Interviewer: What surface of the target does the binder cover?

Designer: A patch of helices and loops on a tyrosine specific protein phosphatases domain-containing protein from Betaproteobacteria, where aromatic side chains lie beside charged ones. None of these binders has been made or tested; all structures and binding effects are predictions.

Interviewer: The target sequence is: MTSRLKAVIDELYRPAQRRKVFALSRAEAESLPRLPTTAVISITAPERPPANLDGFEHLLRLSFADVDHLGIELSARAREKVSKAFTVDQAEQVLSFVTGLPPGILSIVAHCEGGYSRSCAVAYVLNELYGYTVEFERLQNANPSVVKMLRKAAATHTKR

The starting binder, a nanobody, is: QVQLVESGGGVVQAGGSLRLSCAASGSISRFSILAWYRQAPGNVRRLVAAILVLSDLTNYEDSVRGRFTISRDNAENTVSLQMNSLKPEDTAIYYCNVRTGYSRNSPEYSSWGQGTQVTVSS

Folding the sequences together gives this model.
Amino acid sequence: MTSRLKAVIDELYRPAQRRKVFALSRAEAESLPRLPTTAVISITAPERPPANLDGFEHLLRLSFADVDHLGIELSARAREKVSKAFTVDQAEQVLSFVTGLPPGILSIVAHCEGGYSRSCAVAYVLNELYGYTVEFERLQNANPSVVKMLRKAAATHTKR
Amino acid sequence: QVQLVESGGGVVQAGGSLRLSCAASGSISRFSILAWYRQAPGNVRRLVAAILVLSDLTNYEDSVRGRFTISRDNAENTVSLQMNSLKPEDTAIYYCNVRTGYSRNSPEYSSWGQGTQVTVSS
């Protein structure tokens, strides 16, 4: 177990005035203790099986590719992935999940395969919109399209 | 080795504004994180605001969110902090910081300015 993962696990047990969100890899998320105070947003590539997250009481599963589909230049491989990109409906699901969590939730874990792109975008937006504590320096590679889609959904979500 | 020079500090009444500027001796676009920190008397140096260079995402200490704005100008190699609605508790030495973020293959590099004093009187 890495020293960072050990520190994250310690933080999952600690109550705080503000909820925390952590971006983790798939393997890291699968190794977590199944705490009733931890909610999970699980992001898998469309071709991968669901992550082993049995035992978490609050779990949202999403399947979408790691593509910056709002970028101006796309490789042939990226064009193939655009049909599997993060959707506005999925963004709405994230916001509804987070805003509907019971008050006893201390933390959210967002994971993707590597823990550096899609999950980091979710973590950043939860900090921006709802004040969740984040490891800001780990968010350097957050997927820009996921950030933009979540922001757009939030603007519509608030008006409803 | 990049050198950083802060300017724009001074004495201001509560409710006032200041704009801090940090001039870098070289390109700021090669760093991962650009930041402002502050240190009040008797306290440790704490983050005020940061920009992630690759994504242009920003983060702020809770007590300054909505009042302070961090920005950068790559052409001028400057990092700025616009500080509005200043309060006496914002009194501190403000430091500019640039660094490479954590990396798989590179040690972290960090450089600090000398600091500029901001004093907010009631």
């Amino acid at each position: 177990m890495t020293s960072r993962l050990k520190a994250v696990i310690d933080e999952l047990y600690r109550p705080a005035q503000r909820r925390k969100v952590f971006a983790l890899s798939r393997a890291e998320a699968e190794s977590l203790p199944r705490l009733p105070t931890t909610a999970v947003i699980s992001i898998t590539a469309p071709e991968r099986p669901p992550a082993n997250l049995d035992g978490f009481e609050h779990l949202l599963r999403l399947s979408f590719a790691d593509v910056d589909h709002l970028g101006i230049e796309l490789s042939a491989r990226a064009r193939e992935k655009v049909s599997k990109a993060f959707t506005v409906d999925q963004a709405e699901q994230v916001l509804s999940f987070v805003t509907g969590l019971p008050p006893g939730i201390l933390s959210i874990v967002a994971h993707c395969e590597g823990g550096y792109s899609r999950s980091c975008a979710v973590a950043y937006v939860l900090n921006e919109l709802y004040g969740y504590t984040v490891e800001f320096e780990r968010l350097q590679n957050a997927n820009p399209s996921v950030v933009k889609m979540l922001r757009k959904a939030a603007a519509t979500h608030t008006k409803r | 080795q990049v050198q950083l020079v802060e300017s724009g500090g001074g004495v201001v009444q509560a409710g006032g504004s200041l704009r801090l500027s940090c001039a870098a001796s070289g390109s700021i676009s090669r760093f991962s994180i650009l930041a402002w920190y502050r240190q009040a008397p008797g306290n440790v140096r704490r983050l005020v605001a940061a920009i992630l260079v690759l994504s242009d995402l920003t983060n702020y200490e809770d007590s300054v969110r909505g009042r302070f704005t961090i920005s950068r100008d790559n052409a001028e190699n400057t990092v700025s902090l616009q500080m509005n609605s200043l309060k006496p508790e914002d009194t501190a030495i403000y430091y500019c910081n640039v660094r490479t973020g954590y990396s798989r293959n590179s040690p972290e590099y960090s450089s600090w300015g000398q600091g500029t004093q901001v004093t907010v009187s009631s």

With each chain numbered sequentially, rather than by an antibody scheme, how do they meet?

Designer: In the binder's CDR2 loop, A50, L52 and N59 gather around target F136, and L52 also reaches target L139 and Q140. Binder L57 rests against target Y124, which hydrogen-bonds to the backbone of binder T58. Target E137 meets I33 from CDR1 and forms a salt bridge with R99 from CDR3. Binder Y102, also in CDR3, lies against target R138, and framework D62 pairs with target R18.

Interviewer: In the first round, how would you classify the effect of L57K/T100S on binding?

Designer: Greatly decreased, by prediction. Binder L57 covers target Y124, while T100 in CDR3 has no steady partner. The variant cannot be placed reliably, so its contacts are unknown. A charged lysine may suit that aromatic surface poorly, though the two changes aren't separated. The starting design stays as the parent sequence, the best so far, on which the next round builds.

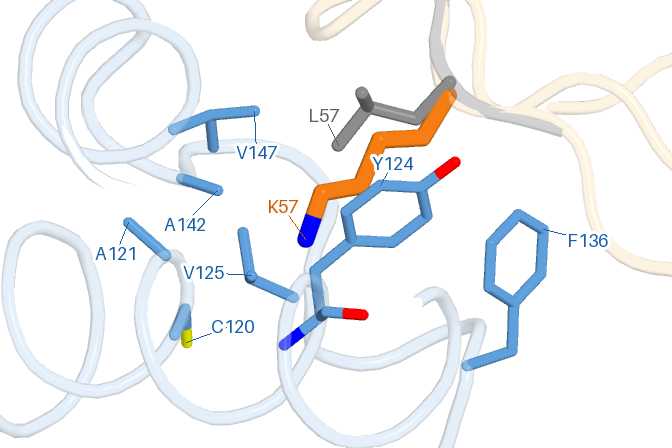
L57K overlaid on the parent pose near target Y124, F136 and V147, with the old side chain gray, the new one orange and target residues blue. These views use one predicted model apiece and draw its polar contacts as dashes; the discussion ignores those that don't recur across predictions.

Interviewer: Would T58L/G101H make the binder better?

Designer: Probably not; predicted binding is worse, with no dependable pose. Binder T58 bonds to target Y124 through its backbone, which leucine also has, and G101 in CDR3 only grazes target Q140. Those contacts don't explain the loss.

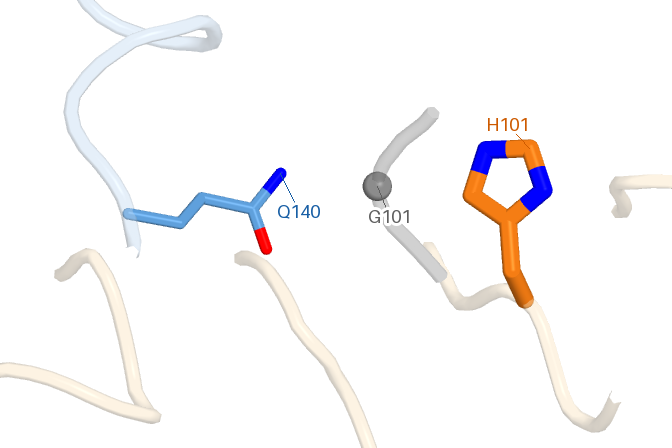
G101H overlaid on the parent pose beside target Q140.

Interviewer: Can you tell me whether Y102E improves or worsens binding?

Designer: It worsens it in the prediction. The tyrosine lies against target R138. Glutamate could in principle pair with that arginine, but no convincing complex emerges. Perhaps the ring's broad surface matters, or neighboring target E137 repels the new acid.

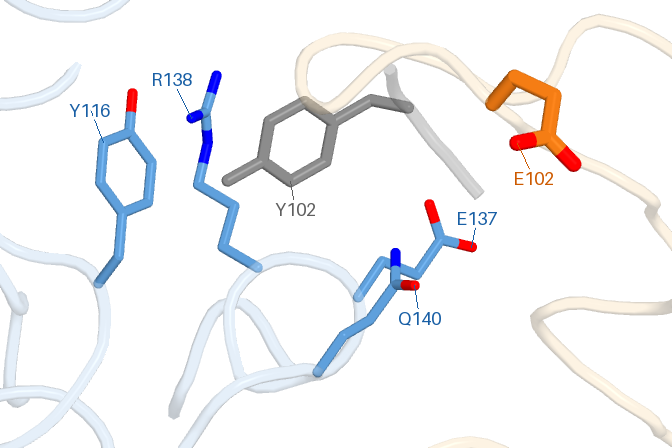
Y102E overlaid on the parent pose near target E137, R138 and Q140.

Interviewer: Is binding lost or gained with L52W/R99Y?

Designer: Predicted binding declines sharply, and the pose becomes uncertain. Tryptophan may fit poorly in leucine's place among target F136, L139 and Q140, while tyrosine cannot replace arginine's salt bridge to target E137. Either change could be responsible.

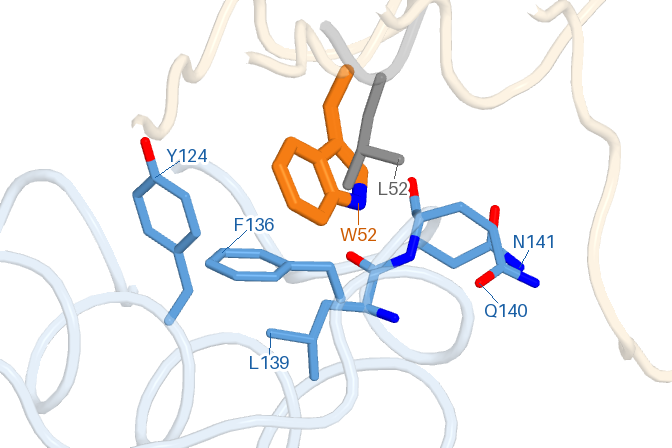
L52W among target F136, L139 and Q140.

Interviewer: What does L57I/Y102V do to binding?

Designer: It is expected to weaken it greatly, leaving no trustworthy pose. The original residues contact target Y124 and R138, respectively. Both replacements are hydrophobic but branch close to the backbone, which suggests that shape or reach matters at one or both sites.

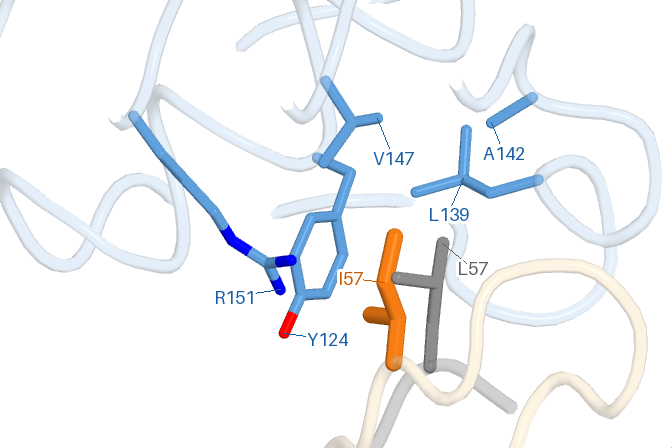
L57I near target Y124, L139 and V147.

Interviewer: What happens to binding in the I33G/N59R variant?

Designer: It likely falls a long way, as modelled. Glycine removes the side chain that meets target E137, and arginine puts a long, charged group where asparagine touches target F136. With no reliable placement for the variant, both are only possible causes.

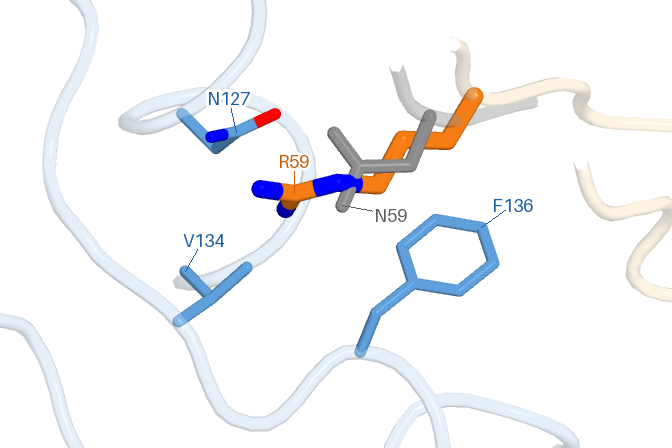
N59R near target N127, V134 and F136.

Interviewer: Is binding increased, decreased or unchanged with S32V/N59D?

Designer: Much decreased, as computed, and no clear pose remains. S32 in CDR1 only brushes target Q140. Aspartate keeps roughly the shape of binder N59 but brings a charge against target F136, and shielding that charge from water may be costly. The valine could also contribute.

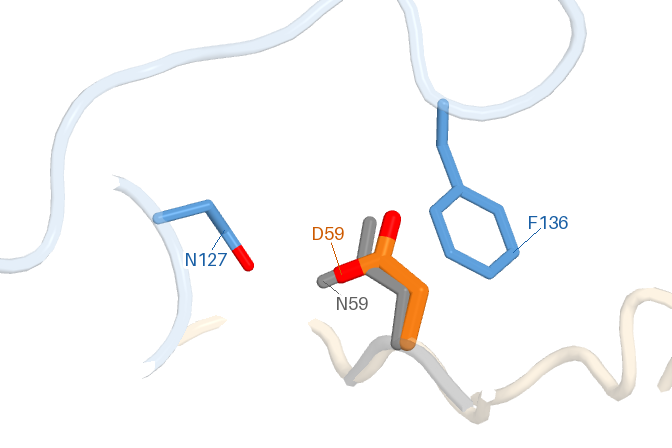
N59D overlaid on the parent pose near target N127 and F136.

Interviewer: Would A50G/N59R make a better binder?

Designer: Probably not; it looks far worse in the prediction, without a credible pose. Both original residues touch target F136, so losing alanine's methyl group while putting a long, charged side chain at position 59 may spoil the fit around that ring. N59R has now appeared in two unfavorable pairs, but never alone.

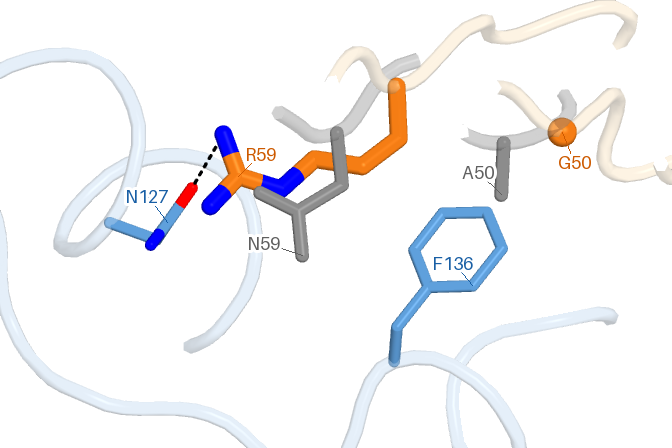
A50G/N59R near target N127 and F136.

Interviewer: Does L52M improve or worsen binding?

Designer: It greatly worsens predicted binding, so the starting design remains the parent sequence. Leucine nestles among target F136, L139 and Q140, while methionine yields no reliable pose. Both are hydrophobic and similar in size, so leucine's branched shape probably matters.

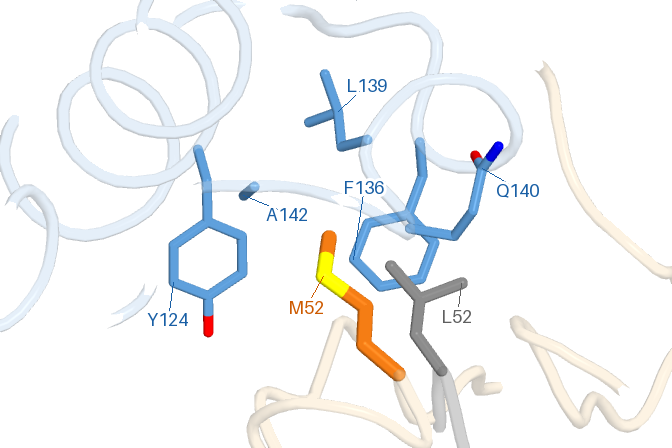
L52M among target F136, L139 and Q140.

Interviewer: Is binding lost or gained with R99K?

Designer: It's gained in the prediction, and K99 enters the parent sequence. Lysine keeps arginine's salt bridge with target E137. Its smaller charged tip may fit better against that helix, though the contact itself doesn't explain the gain.

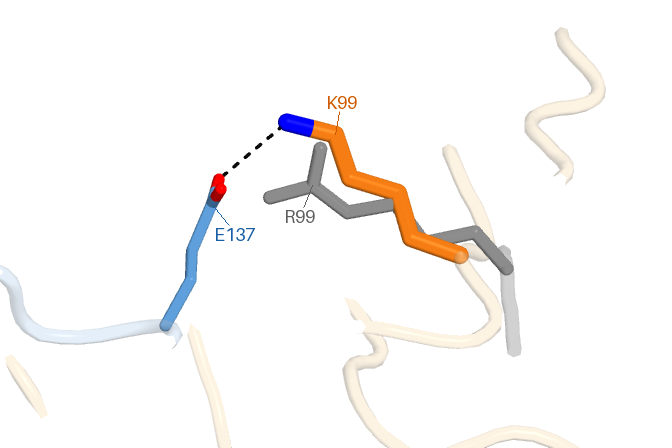
R99K beside target E137.

Interviewer: What does T100Y do to binding?

Designer: It weakens computed binding severely. In the parent sequence, this CDR3 threonine only skims target Q140, and the variant has no settled pose. So faint a contact explains little; a large ring might disturb the binder loop that carries K99.

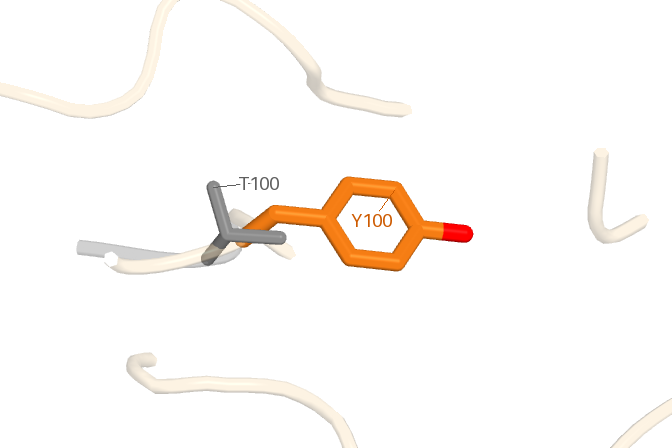
T100Y overlaid on the parent pose, with no target residue close enough to be drawn.

Interviewer: What happens to binding with S32A/S103T?

Designer: It is predicted to stay about the same, and neither change is kept. In the parent sequence, S32 hydrogen-bonds to target Q140; alanine merely grazes it. Position 103 in CDR3 loses its faint touch there, and binder Y102 loses contact with target E137, apparently at little net cost.

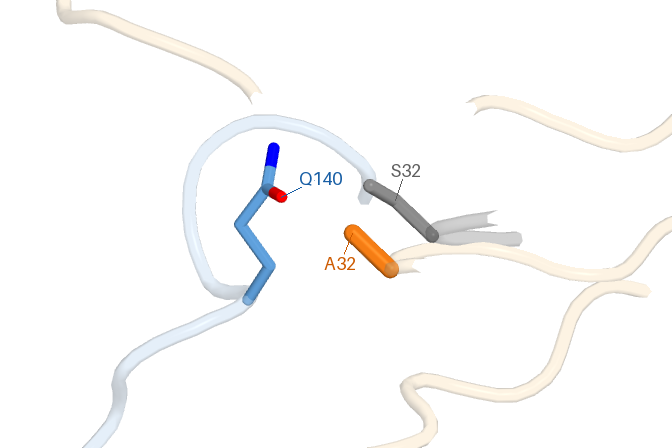
S32A beside target Q140.

Interviewer: How would you classify the effect of S32A/E108R?

Designer: Predicted binding is greatly increased, and both changes join the parent sequence. In CDR3, E108 holds a negative charge near the equally negative target E137, whereas arginine forms a salt bridge with it. Binder A32 trades the hydrogen bond for packing against target Q140. The charge reversal is a plausible cause, but neither change is isolated.

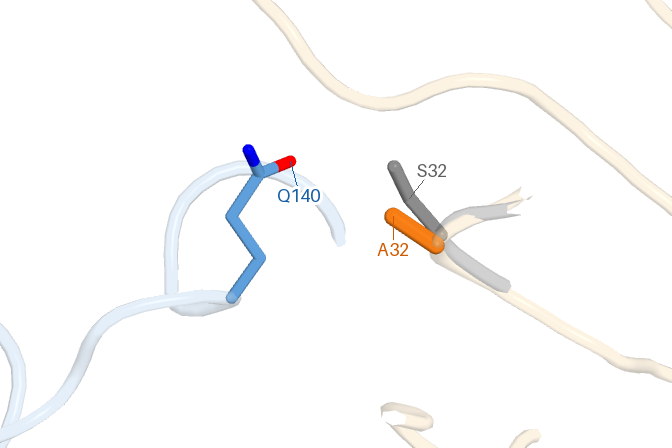
S32A beside target Q140.

Interviewer: Would L57D make the binder better?

Designer: Probably not; modelled binding is far worse, with no secure pose. In the parent sequence, the leucine covers target Y124 and V147, a largely nonpolar surface that a short, charged aspartate probably suits poorly.

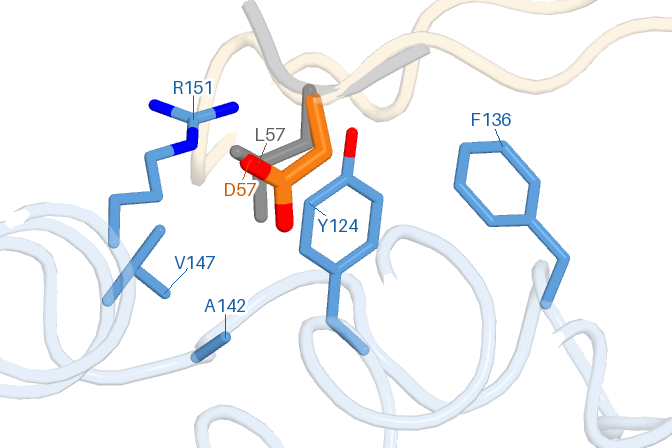
L57D overlaid on the parent pose near target Y124, V147 and R151.

Interviewer: Does N59K improve or worsen binding?

Designer: It worsens predicted binding. Lysine contacts target F136 as asparagine does, but binder Y102 loses its backbone hydrogen bond to target Q140. The new, charged side chain may shift how the binder sits.

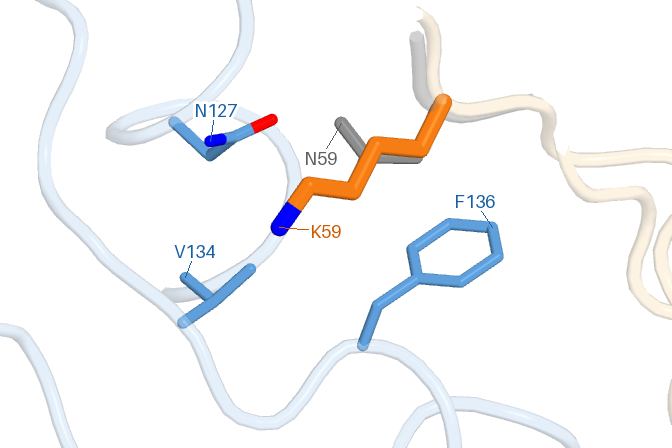
N59K near target N127, V134 and F136.

Interviewer: Which design comes out best?

Designer: The one carrying S32A/R99K/E108R, predicted to bind far better than the start, with a confidently modelled interface: QVQLVESGGGVVQAGGSLRLSCAASGSISRFAILAWYRQAPGNVRRLVAAILVLSDLTNYEDSVRGRFTISRDNAENTVSLQMNSLKPEDTAIYYCNVKTGYSRNSPRYSSWGQGTQVTVSS

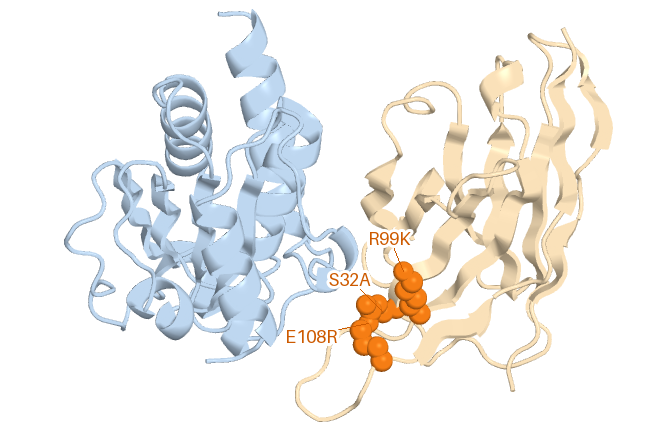
The final complex, with the target pale blue, the binder pale orange and side chains that differ from the start as orange spheres.

Interviewer: What does this target want from a binder?

Designer: The predictions favor a closely fitted CDR2: leucines at 52 and 57, small A50 and neutral N59 against the surface around target F136 and Y124. Near target E137 they favor the binder's positive K99 and R108, with I33 and aromatic Y102 supplying packing. The best design also sets A32 against target Q140 and keeps its T58 backbone bond and D62 salt bridge. The predictions argue against charge at binder positions 57 and 59, reshaping L52, a bulky ring at 100, and acidic side chains near target E137.